# Mutational analysis of an antibody Fv modelled against a salmonid chemokine-like protein

The target was a chemokine interleukin-8-like domain-containing protein from Salmoninae.

Target sequence: MKCVIKCYSFCLLFLTAFLMHRRQRCLCLKTRDRVNSSNIVQSTVHQRSAMCDHVEIVVKLKIPSKHICLNPDSKMGRRIQTKWNLKN

Starting Fv, with heavy (H:) and light (L:) chains each numbered sequentially: VH: QVQLVESGGGVVQPGRSLRLSCAASGFTFSDYYMHWVRQAPGKGLEWVALIDSDGSKKYYADSVKGRFTISRDNSKNTVYLQVNTLRAEDTALYYCARDRVPASSYSGTTMDYWGQGTLVTVSS VL: QSVLTQPPSVSAAPGQMVTISCSGSSSNIGNGWVSWYQHLPGTAPKLLIYDDDDRPSGIPDRFSGSKSGTSVTLGITGLQTGDEADYYCGTEGSSDTVWVFGGGTKLTVL

Co-folded model of the target and the binder:
């Protein structure tokens, strides 16, 4: 039992270290604090995960039709997260 | 090494048409949005058009809307600009440029690599 | 007439510092990222600064960008004769226009 518990602890530490040593595969290279809200077609909030250790907010723009990232800590970012959490 | 090479420019009379080409190499062309930008003699840079990575969305400056058509062939790594109903004010050096990040990347629009340009002269 | 306003020319001596301004509005600079381009005649334009203040690989740190409200500034320190060129700001446009450039600034190194 003690050996098994130590193996589990080492496996958890190793797994945690492995995930931390993996390159983050976040979607966002850089964030913007705001966009023209009339140019937003869709918003998606990605919660923290094994791929990315922070919240990411992706908006799809109408013109051009492209995705960009909003700062989750901005006024617009917090407003989008509140709406997202109410619906999901 | 990213490389963009424009061709198809020349001297034409007003009202005529040309097809400009931009051959791309050194990157996964089908992942990137592509731009056309022009510079008239003695003038600054003017953005002309943008095409998305699969060619389904196309955007034009007001000055060329209805007369110019951007297109691409991802199997040939080439973006095109069909320039119709040419006017004297369309005389310019035409550059193609790559958007800085792949379409799957969540970033703004800009232009990191440019070709050397192909000259279009509209002369009566 | 350019949506983004730049001074037509600036000049300074080798080794000095110069700034180039670019003024816009809340609908372009205020809502978008700004890029700066160096254009030496007879060559392709070259990206100097993207996302307001980031440098591509190979651009020395004597080139810098900054933003205040609806205006941006390109700073160049330690001027060299090879910096003599045209400089353009650019940003995302509004409405149906994806991109706009400033009118350009000619830098002369005396």
């Amino acid at each position: 039992m003690k050996c098994v518990i130590k193996c589990y602890s080492f496996c958890l530490l190793f797994l945690t270290a492995f995930l931390m040593h993996r390159r983050q595969r976040c979607l966002c290279l850089k964030t913007r604090d705001r966009v023209n809200s009339s140019n937003i077609v869709q918003s998606t909030v990605h919660q923290r995960s094994a791929m990315c250790d922070h919240v990411e907010i992706v908006v799809k723009l109408k013109i051009p039709s492209k995705h960009i990232c909003l700062n989750p800590d901005s006024k617009m970012g917090r407003r989008i997260q509140t709406k997202w959490n109410l619906k999901n | 090494q990213v490389q963009l090479v424009e061709s198809g420019g020349g001297v034409v009379q007003p009202g005529r048409s040309l097809r400009l080409s931009c051959a791309a190499s050194g990157f996964t062309f089908s992942d990137y949005y592509m731009h056309w930008v022009r510079q008239a003699p003695g003038k600054g840079l003017e953005w002309v058009a943008l095409i998305d990575s699969d060619g389904s969305k196309k955007y034009y400056a007001d000055s060329v809307k209805g007369r110019f058509t951007i297109s691409r062939d991802n199997s040939k790594n080439t973006v095109y600009l069909q320039v119709n109903t040419l006017r004297a004010e369309d005389t310019a050096l035409y550059y193609c440029a790559r958007d800085r990040v792949p379409a799957s990347s969540y970033s703004g629009t800009t232009m990191d690599y440019w070709g050397q340009g192909t000259l279009v002269t509209v002369s009566s | 007439q350019s949506v983004l306003t730049q001074p037509p020319s600036v000049s300074a001596a080798p080794g000095q510092m110069v700034t180039i301004s670019c003024s816009g509005s809340s609908s372009n600079i205020g809502n978008g990222w700004v890029s700066w381009y160096q254009h030496l005649p007879g060559t392709a334009p070259k990206l100097l600064i993207y996302d307001d203040d980031d440098r591509p690989s190979g651009i020395p740190d004597r080139f810098s960008g900054s933003k205040s409200g609806t205006s941006v500034t390109l700073g160049i320190t330690g001027l060299q004769t090879g910096d003599e060129a045209d400089y353009y700001c650019g940003t995302e446009g509004s409405s149906d226009t994806v991109w706009v450039f400033g009118g350009g600034t000619k830098l002369t190194v005396l």

Every structure and binding outcome described here came from computation rather than measurement.

## Round 1

H:Tyr33→Asp/L:Trp33→Asp was predicted to be harmless, but brought no gain, so the starting design remained the running best. H:Tyr33 had hydrogen-bonded to the backbone of target Ser65 and rested against Lys66, whereas aspartate made no lasting contact. L:Asp33 exchanged the tryptophan's packing on target Lys30, Thr31 and Arg32 for a salt bridge to Arg32, which may have offset the losses.

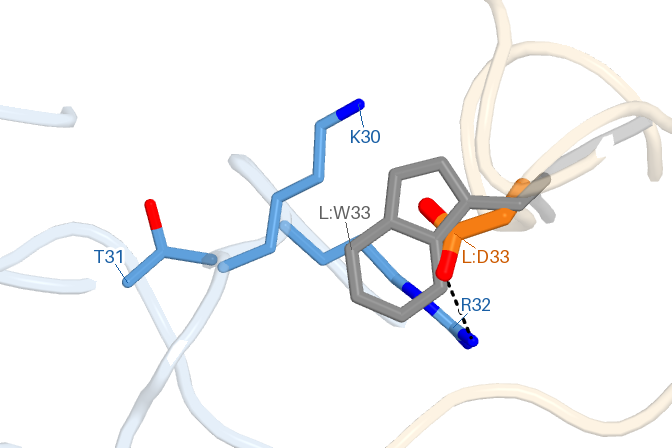
L:Trp33→Asp, with the old side chain in gray, the new one in orange and target Lys30, Thr31 and Arg32 in blue. Here and below, any dashes link polar atoms that lie close in one sampled model; only those that persist from model to model count as bonds in the text.

## Round 2

With L:Gly32→Leu/L:Val98→Asn, computed binding went down sharply. L:Gly32 had grazed target Arg32, and L:Val98 had lain against target Pro64. The variant could not be placed reliably, but leucine may have crowded the loop, and a polar amide may have suited the nonpolar proline ring poorly.

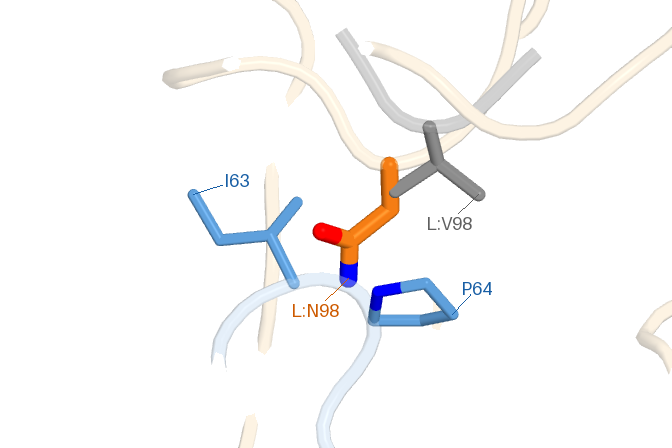
L:Val98→Asn beside target Ile63 and Pro64.

## Round 3

L:Asn31→Phe/L:Asp54→Val weakened the modelled interaction. L:Asn31 had made a backbone hydrogen bond with target Arg32 and touched Val35, while L:Asp54 had formed a salt bridge with target Lys30. No dependable pose emerged, although valine's inability to pair with lysine offered one plausible cause.

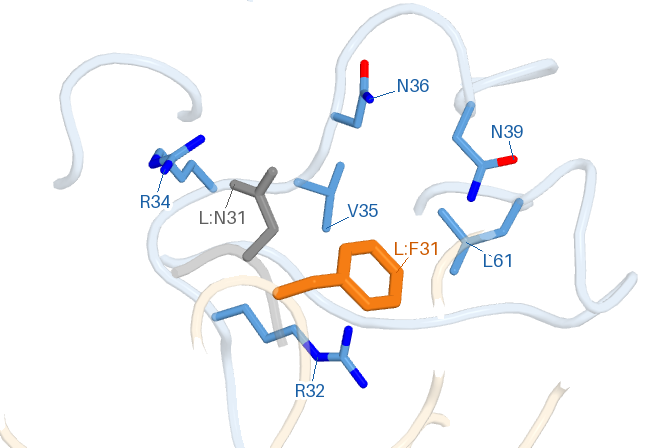
L:Asn31→Phe among target Arg32, Arg34, Val35 and Asn36.

## Round 4

H:Tyr33→Asp/L:Ser95→Thr was predicted to be harmful. It removed the tyrosine that met target Ser65 and Lys66 and enlarged a serine that only brushed target Ile63; the new contacts were uncertain. Since H:Asp33 had been tolerated in round 1, either its partner had compensated there or the threonine carried its own cost.

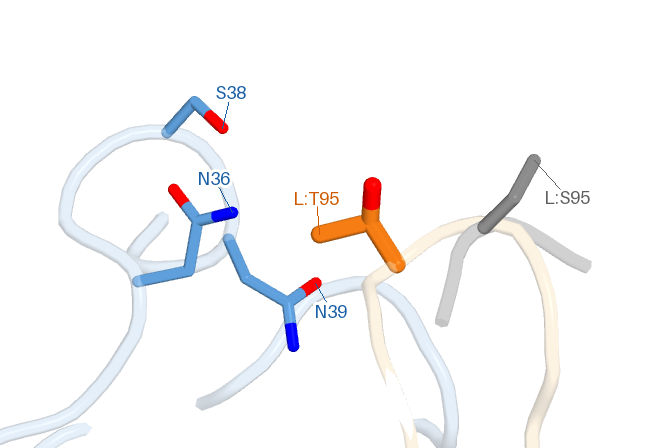
L:Ser95→Thr near target Asn36, Ser38 and Asn39.

## Round 5

Predicted binding was much weaker after H:Tyr59→Phe/L:Glu92→Tyr. H:Tyr59 had covered target Ile63 and Pro64 and hydrogen-bonded to the Ser65 backbone, and L:Glu92 had formed a salt bridge with target Arg32. The variant's placement was unclear, but losing either the hydroxyl or the negative charge could have mattered.

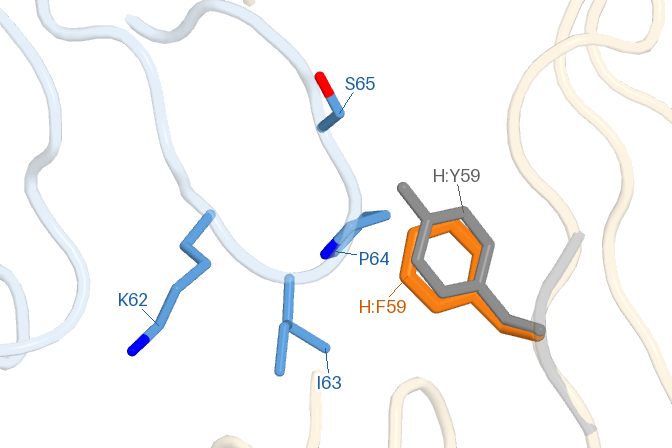
H:Tyr59→Phe laid onto the earlier design's pose, with target Lys62, Ile63, Pro64 and Ser65.

## Round 6

H:Tyr59→Glu/L:Ser95→Phe was predicted to destabilize the complex. A carboxylate replaced the ring lying on target Ile63 and Pro64, and a bulky ring replaced the serine at the edge of Ile63. Charge probably suited this nonpolar patch poorly, though no trustworthy pose was available to confirm it.

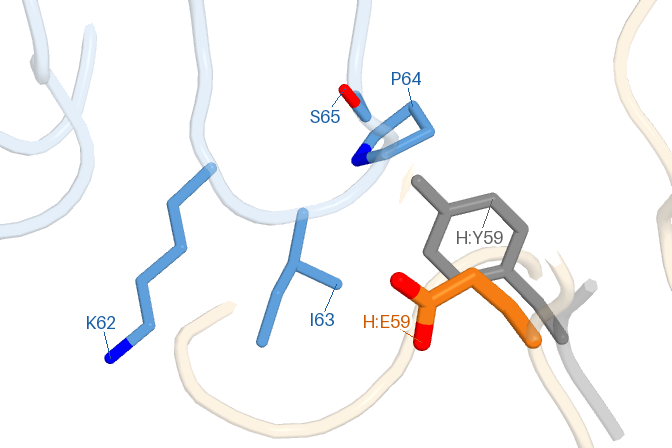
H:Tyr59→Glu beside target Lys62, Ile63, Pro64 and Ser65.

## Round 7

The modelled interaction became far weaker with H:Leu50→Lys/L:Asn31→Tyr. H:Leu50 had sat against target Pro64, and L:Asn31 against target Val35. The new arrangement was unresolved; lysine may have brought charge into a hydrophobic contact, and tyrosine, like phenylalanine before it, may have been too large for L:31.

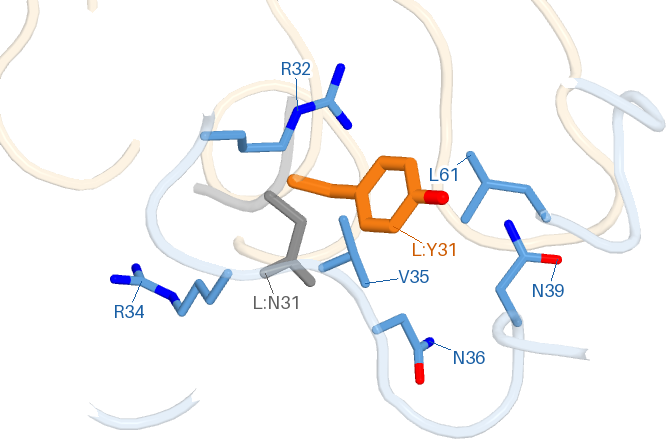
L:Asn31→Tyr laid onto the earlier design's pose, with target Arg32, Arg34, Val35 and Asn36.

## Round 8

H:Tyr106→Trp/L:Val98→Leu was predicted to be very harmful. H:Tyr106 had packed against target Leu27 and the strand residues Val58, His67 and Cys69, and L:Val98 against target Pro64. Both replacements were hydrophobic but larger, suggesting limited room at one site or both, although the variant had no reliable pose.

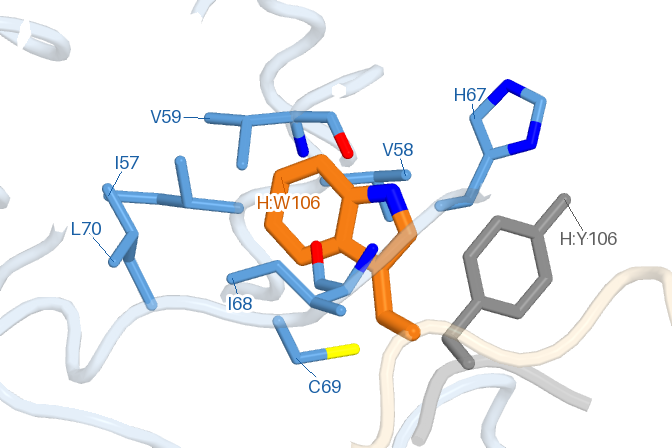
H:Tyr106→Trp laid onto the earlier design's pose, with target Val58, His67, Ile68 and Cys69.

## Round 9

With H:Tyr106→Phe/L:Asn31→Ser, computed binding went up, and the variant became the running best. Phenylalanine retained the tyrosine's contacts, so that hydroxyl appeared dispensable. L:Ser31 kept the backbone bond with target Arg32 and the contact with Val35, and added a hydrogen bond to Asn36. Nearby, L:Ser27 gained a backbone hydrogen bond with the same asparagine. The smaller residue may have let the loop settle closer, but neither mutation was tested alone.

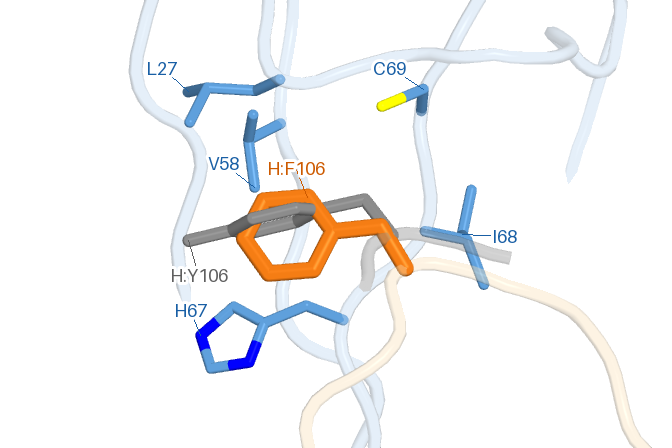
H:Tyr106→Phe among target Leu27, Val58, His67, Ile68 and Cys69.

## Round 10

L:Asp51→Glu/L:Asp96→Pro strengthened the modelled interaction, and both mutations were carried forward. Glutamate preserved the backbone hydrogen bond and packing with target Lys30, while proline, like the aspartate it replaced, only skimmed target Ile63. The contacts did not explain the gain, though proline might have stiffened its loop.

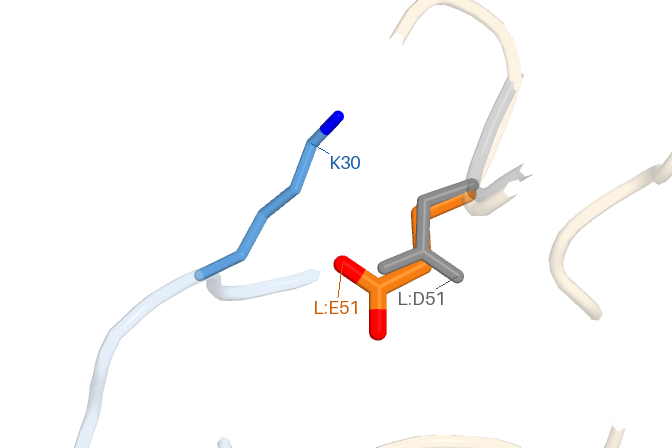
L:Asp51→Glu beside target Lys30.

## Round 11

L:Asp54→Gln/L:Glu92→Arg left predicted binding far weaker than that of the running best. These acids had formed salt bridges with target Lys30 and Arg32, respectively. Neutralizing one and reversing the other probably spoiled the match to this basic loop, although the new geometry was uncertain.

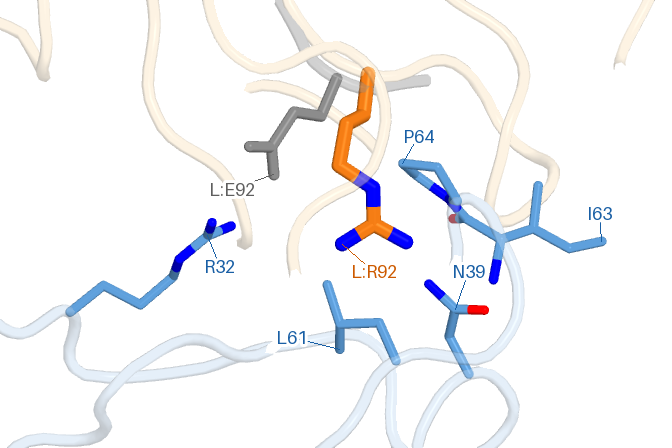
L:Glu92→Arg laid onto the earlier design's pose, with target Arg32, Asn39, Leu61, Ile63 and Pro64.

## Round 12

H:Phe106→Ile/L:Gly30→Arg was predicted to stabilize the complex and gave a new running best. Isoleucine lost contact with target Leu27, kept Val58, His67 and Cys69, and reached Ile68. Its neighbour H:Ser107 gained a backbone-to-backbone hydrogen bond with target His67, suggesting a closer fit along the strand. L:Arg30 packed against target Arg34, which glycine had scarcely reached, despite bringing like charges together. Either mutation could have supplied the gain.

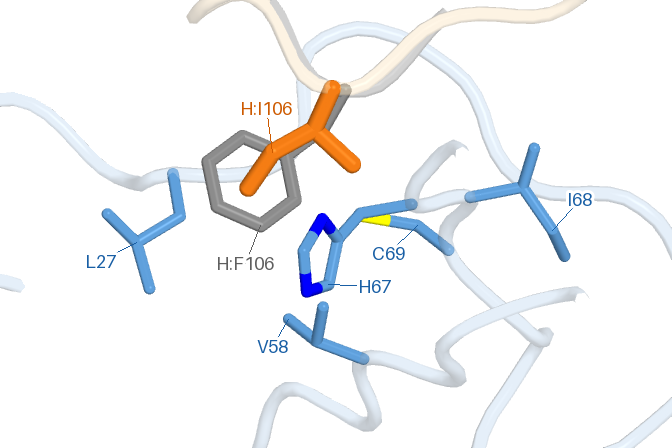
H:Phe106→Ile among target Leu27, Val58, His67, Ile68 and Cys69.

## Round 13

Computed binding fell steeply with H:Tyr59→Phe/L:Ser26→Gly. Phenylalanine still covered target Ile63 and Pro64 but lost the hydrogen bond to the Ser65 backbone. L:Gly26 gave up the serine's marginal contact with target Asn36, and the bond between L:Ser27 and Asn36 also disappeared, perhaps because the loop loosened. A new hydrogen bond from H:Tyr33 to the target Pro64 backbone evidently did not compensate.

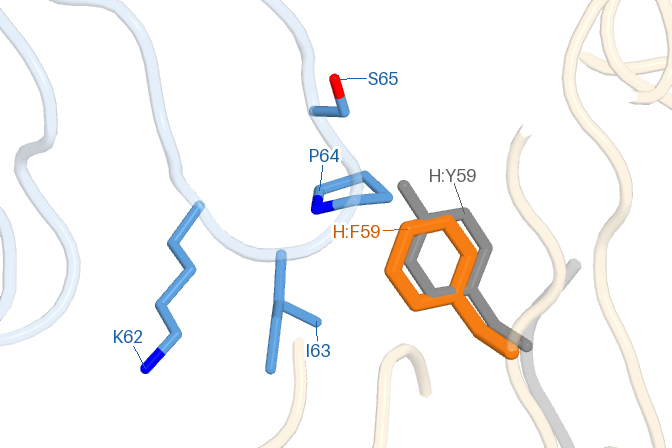
H:Tyr59→Phe beside target Lys62, Ile63, Pro64 and Ser65.

## Round 14

H:Tyr59→Phe/L:Arg30→Thr made the modelled interaction much weaker. Threonine maintained contact with target Arg34 without the like charge, whereas phenylalanine again lost the bond to target Ser65. H:Tyr59→Phe had now accompanied large losses with three different partners, which implicated the hydroxyl without isolating it.

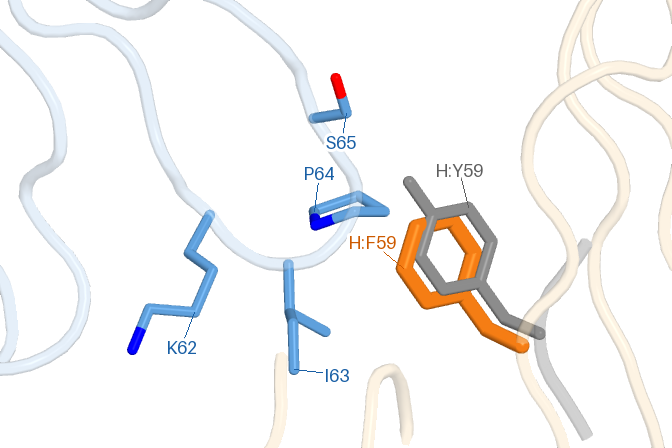
H:Tyr59→Phe with the target segment from Lys62 to Ser65.

## Round 15

H:Tyr33→Arg/L:Ser27→Gly was predicted to destabilize the complex severely. The tyrosine had engaged target Ser65 and Lys66, and the serine target Asn36. With no credible pose, repulsion between arginine and Lys66 and added flexibility from glycine remained conjectures.

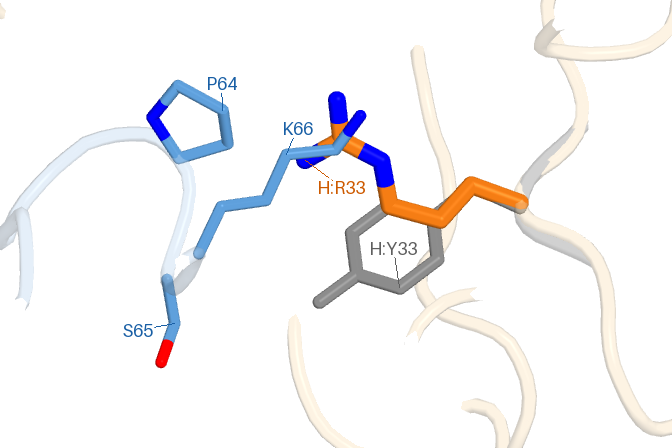
H:Tyr33→Arg laid onto the earlier design's pose, with target Pro64, Ser65 and Lys66.

## Round 16

After L:Glu51→Tyr/L:Ser95→Arg, predicted binding was much weaker. Tyrosine still touched target Lys30 but lacked the glutamate's charge and backbone hydrogen bond. L:Ser95 had lightly contacted target Asn39 and Ile63, whereas arginine placed a positive charge near target Lys62. Both changes plausibly worsened the electrostatic match.

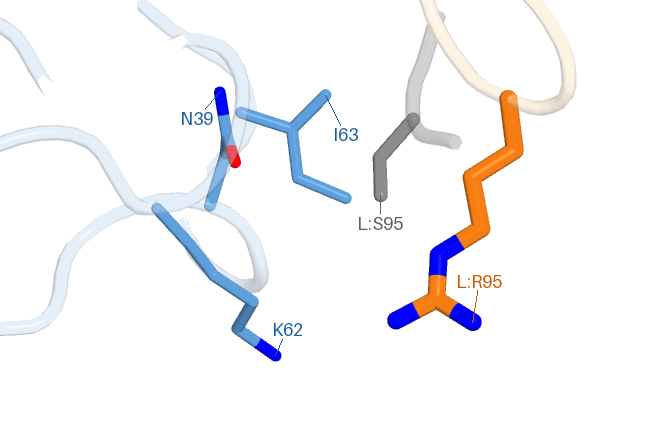
L:Ser95→Arg near target Asn39, Lys62 and Ile63.

## Round 17

H:Gly108→Ser/L:Ser31→Leu was predicted to be strongly harmful, leaving the running best unchanged. H:Ser108 preserved the backbone hydrogen bond with target Lys66. L:Leu31, however, lost the serine's contacts with target Arg32, Val35 and Asn36, and L:Ser27 also released Asn36. Excess bulk at L:31 was therefore the likelier cause, consistent with rounds 3 and 7.

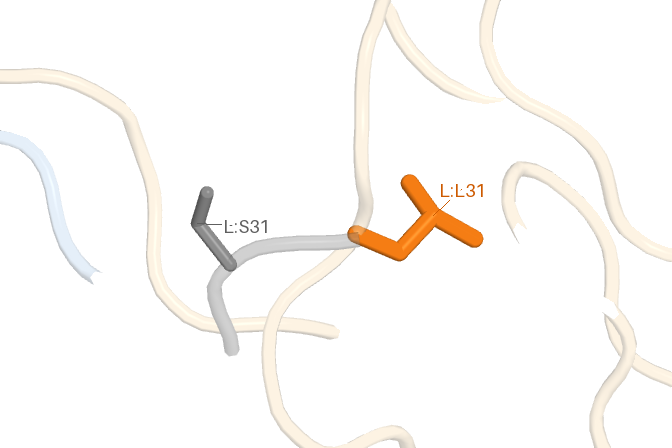
L:Ser31→Leu, with the old binder laid onto the new pose and no target residue close enough to be drawn.

## The resulting design

The best design overall was that of round 12, whose predicted binding was far stronger than at the start and whose interface was modelled with confidence. It carried H:Tyr106→Ile/L:Gly30→Arg/L:Asn31→Ser/L:Asp51→Glu/L:Asp96→Pro.

Final sequence: VH: QVQLVESGGGVVQPGRSLRLSCAASGFTFSDYYMHWVRQAPGKGLEWVALIDSDGSKKYYADSVKGRFTISRDNSKNTVYLQVNTLRAEDTALYYCARDRVPASSISGTTMDYWGQGTLVTVSS VL: QSVLTQPPSVSAAPGQMVTISCSGSSSNIRSGWVSWYQHLPGTAPKLLIYEDDDRPSGIPDRFSGSKSGTSVTLGITGLQTGDEADYYCGTEGSSPTVWVFGGGTKLTVL

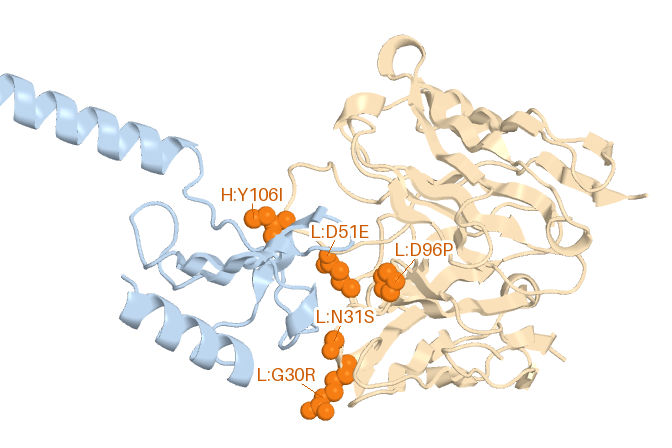
The whole final complex, with the target in pale blue, the binder in pale orange and the side chains that differ from the start as orange spheres.

## What the predictions favored

Because mutations came in pairs, preferences at single positions remained inferences. Around the target segment from Ile63 to Lys66, the predictions favored nonpolar packing combined with hydrogen bonds to the backbone. H:Leu50 and L:Val98 met Pro64, while H:Tyr59 and H:Tyr33 each supplied a ring and a bond to Ser65. The case for tyrosine was strongest at H:59. H:Asp99, H:Gly108 and H:Thr109 provided polar partners for target Lys66.

On the target strands bearing Val58 and His67 to Cys69, the models preferred a moderately sized hydrophobic residue at H:106, with isoleucine accompanying backbone pairing by H:Ser107. Near target Val35 and Asn36, they preferred a small, polar serine at L:31, supported by L:Ser27. Target Lys30 and Arg32 were best matched by acids at L:51, L:53, L:54 and L:92, with L:Trp33 lying alongside. L:Arg30 and L:Pro96 belonged to favorable pairs, but their own contributions were unclear.

The predictions argued against removing the H:Tyr59 hydroxyl, placing bulky residues at L:31, bringing polar or charged replacements against target Pro64, introducing glycine at L:26 or L:27, and neutralizing or reversing the acids that faced target Lys30 and Arg32.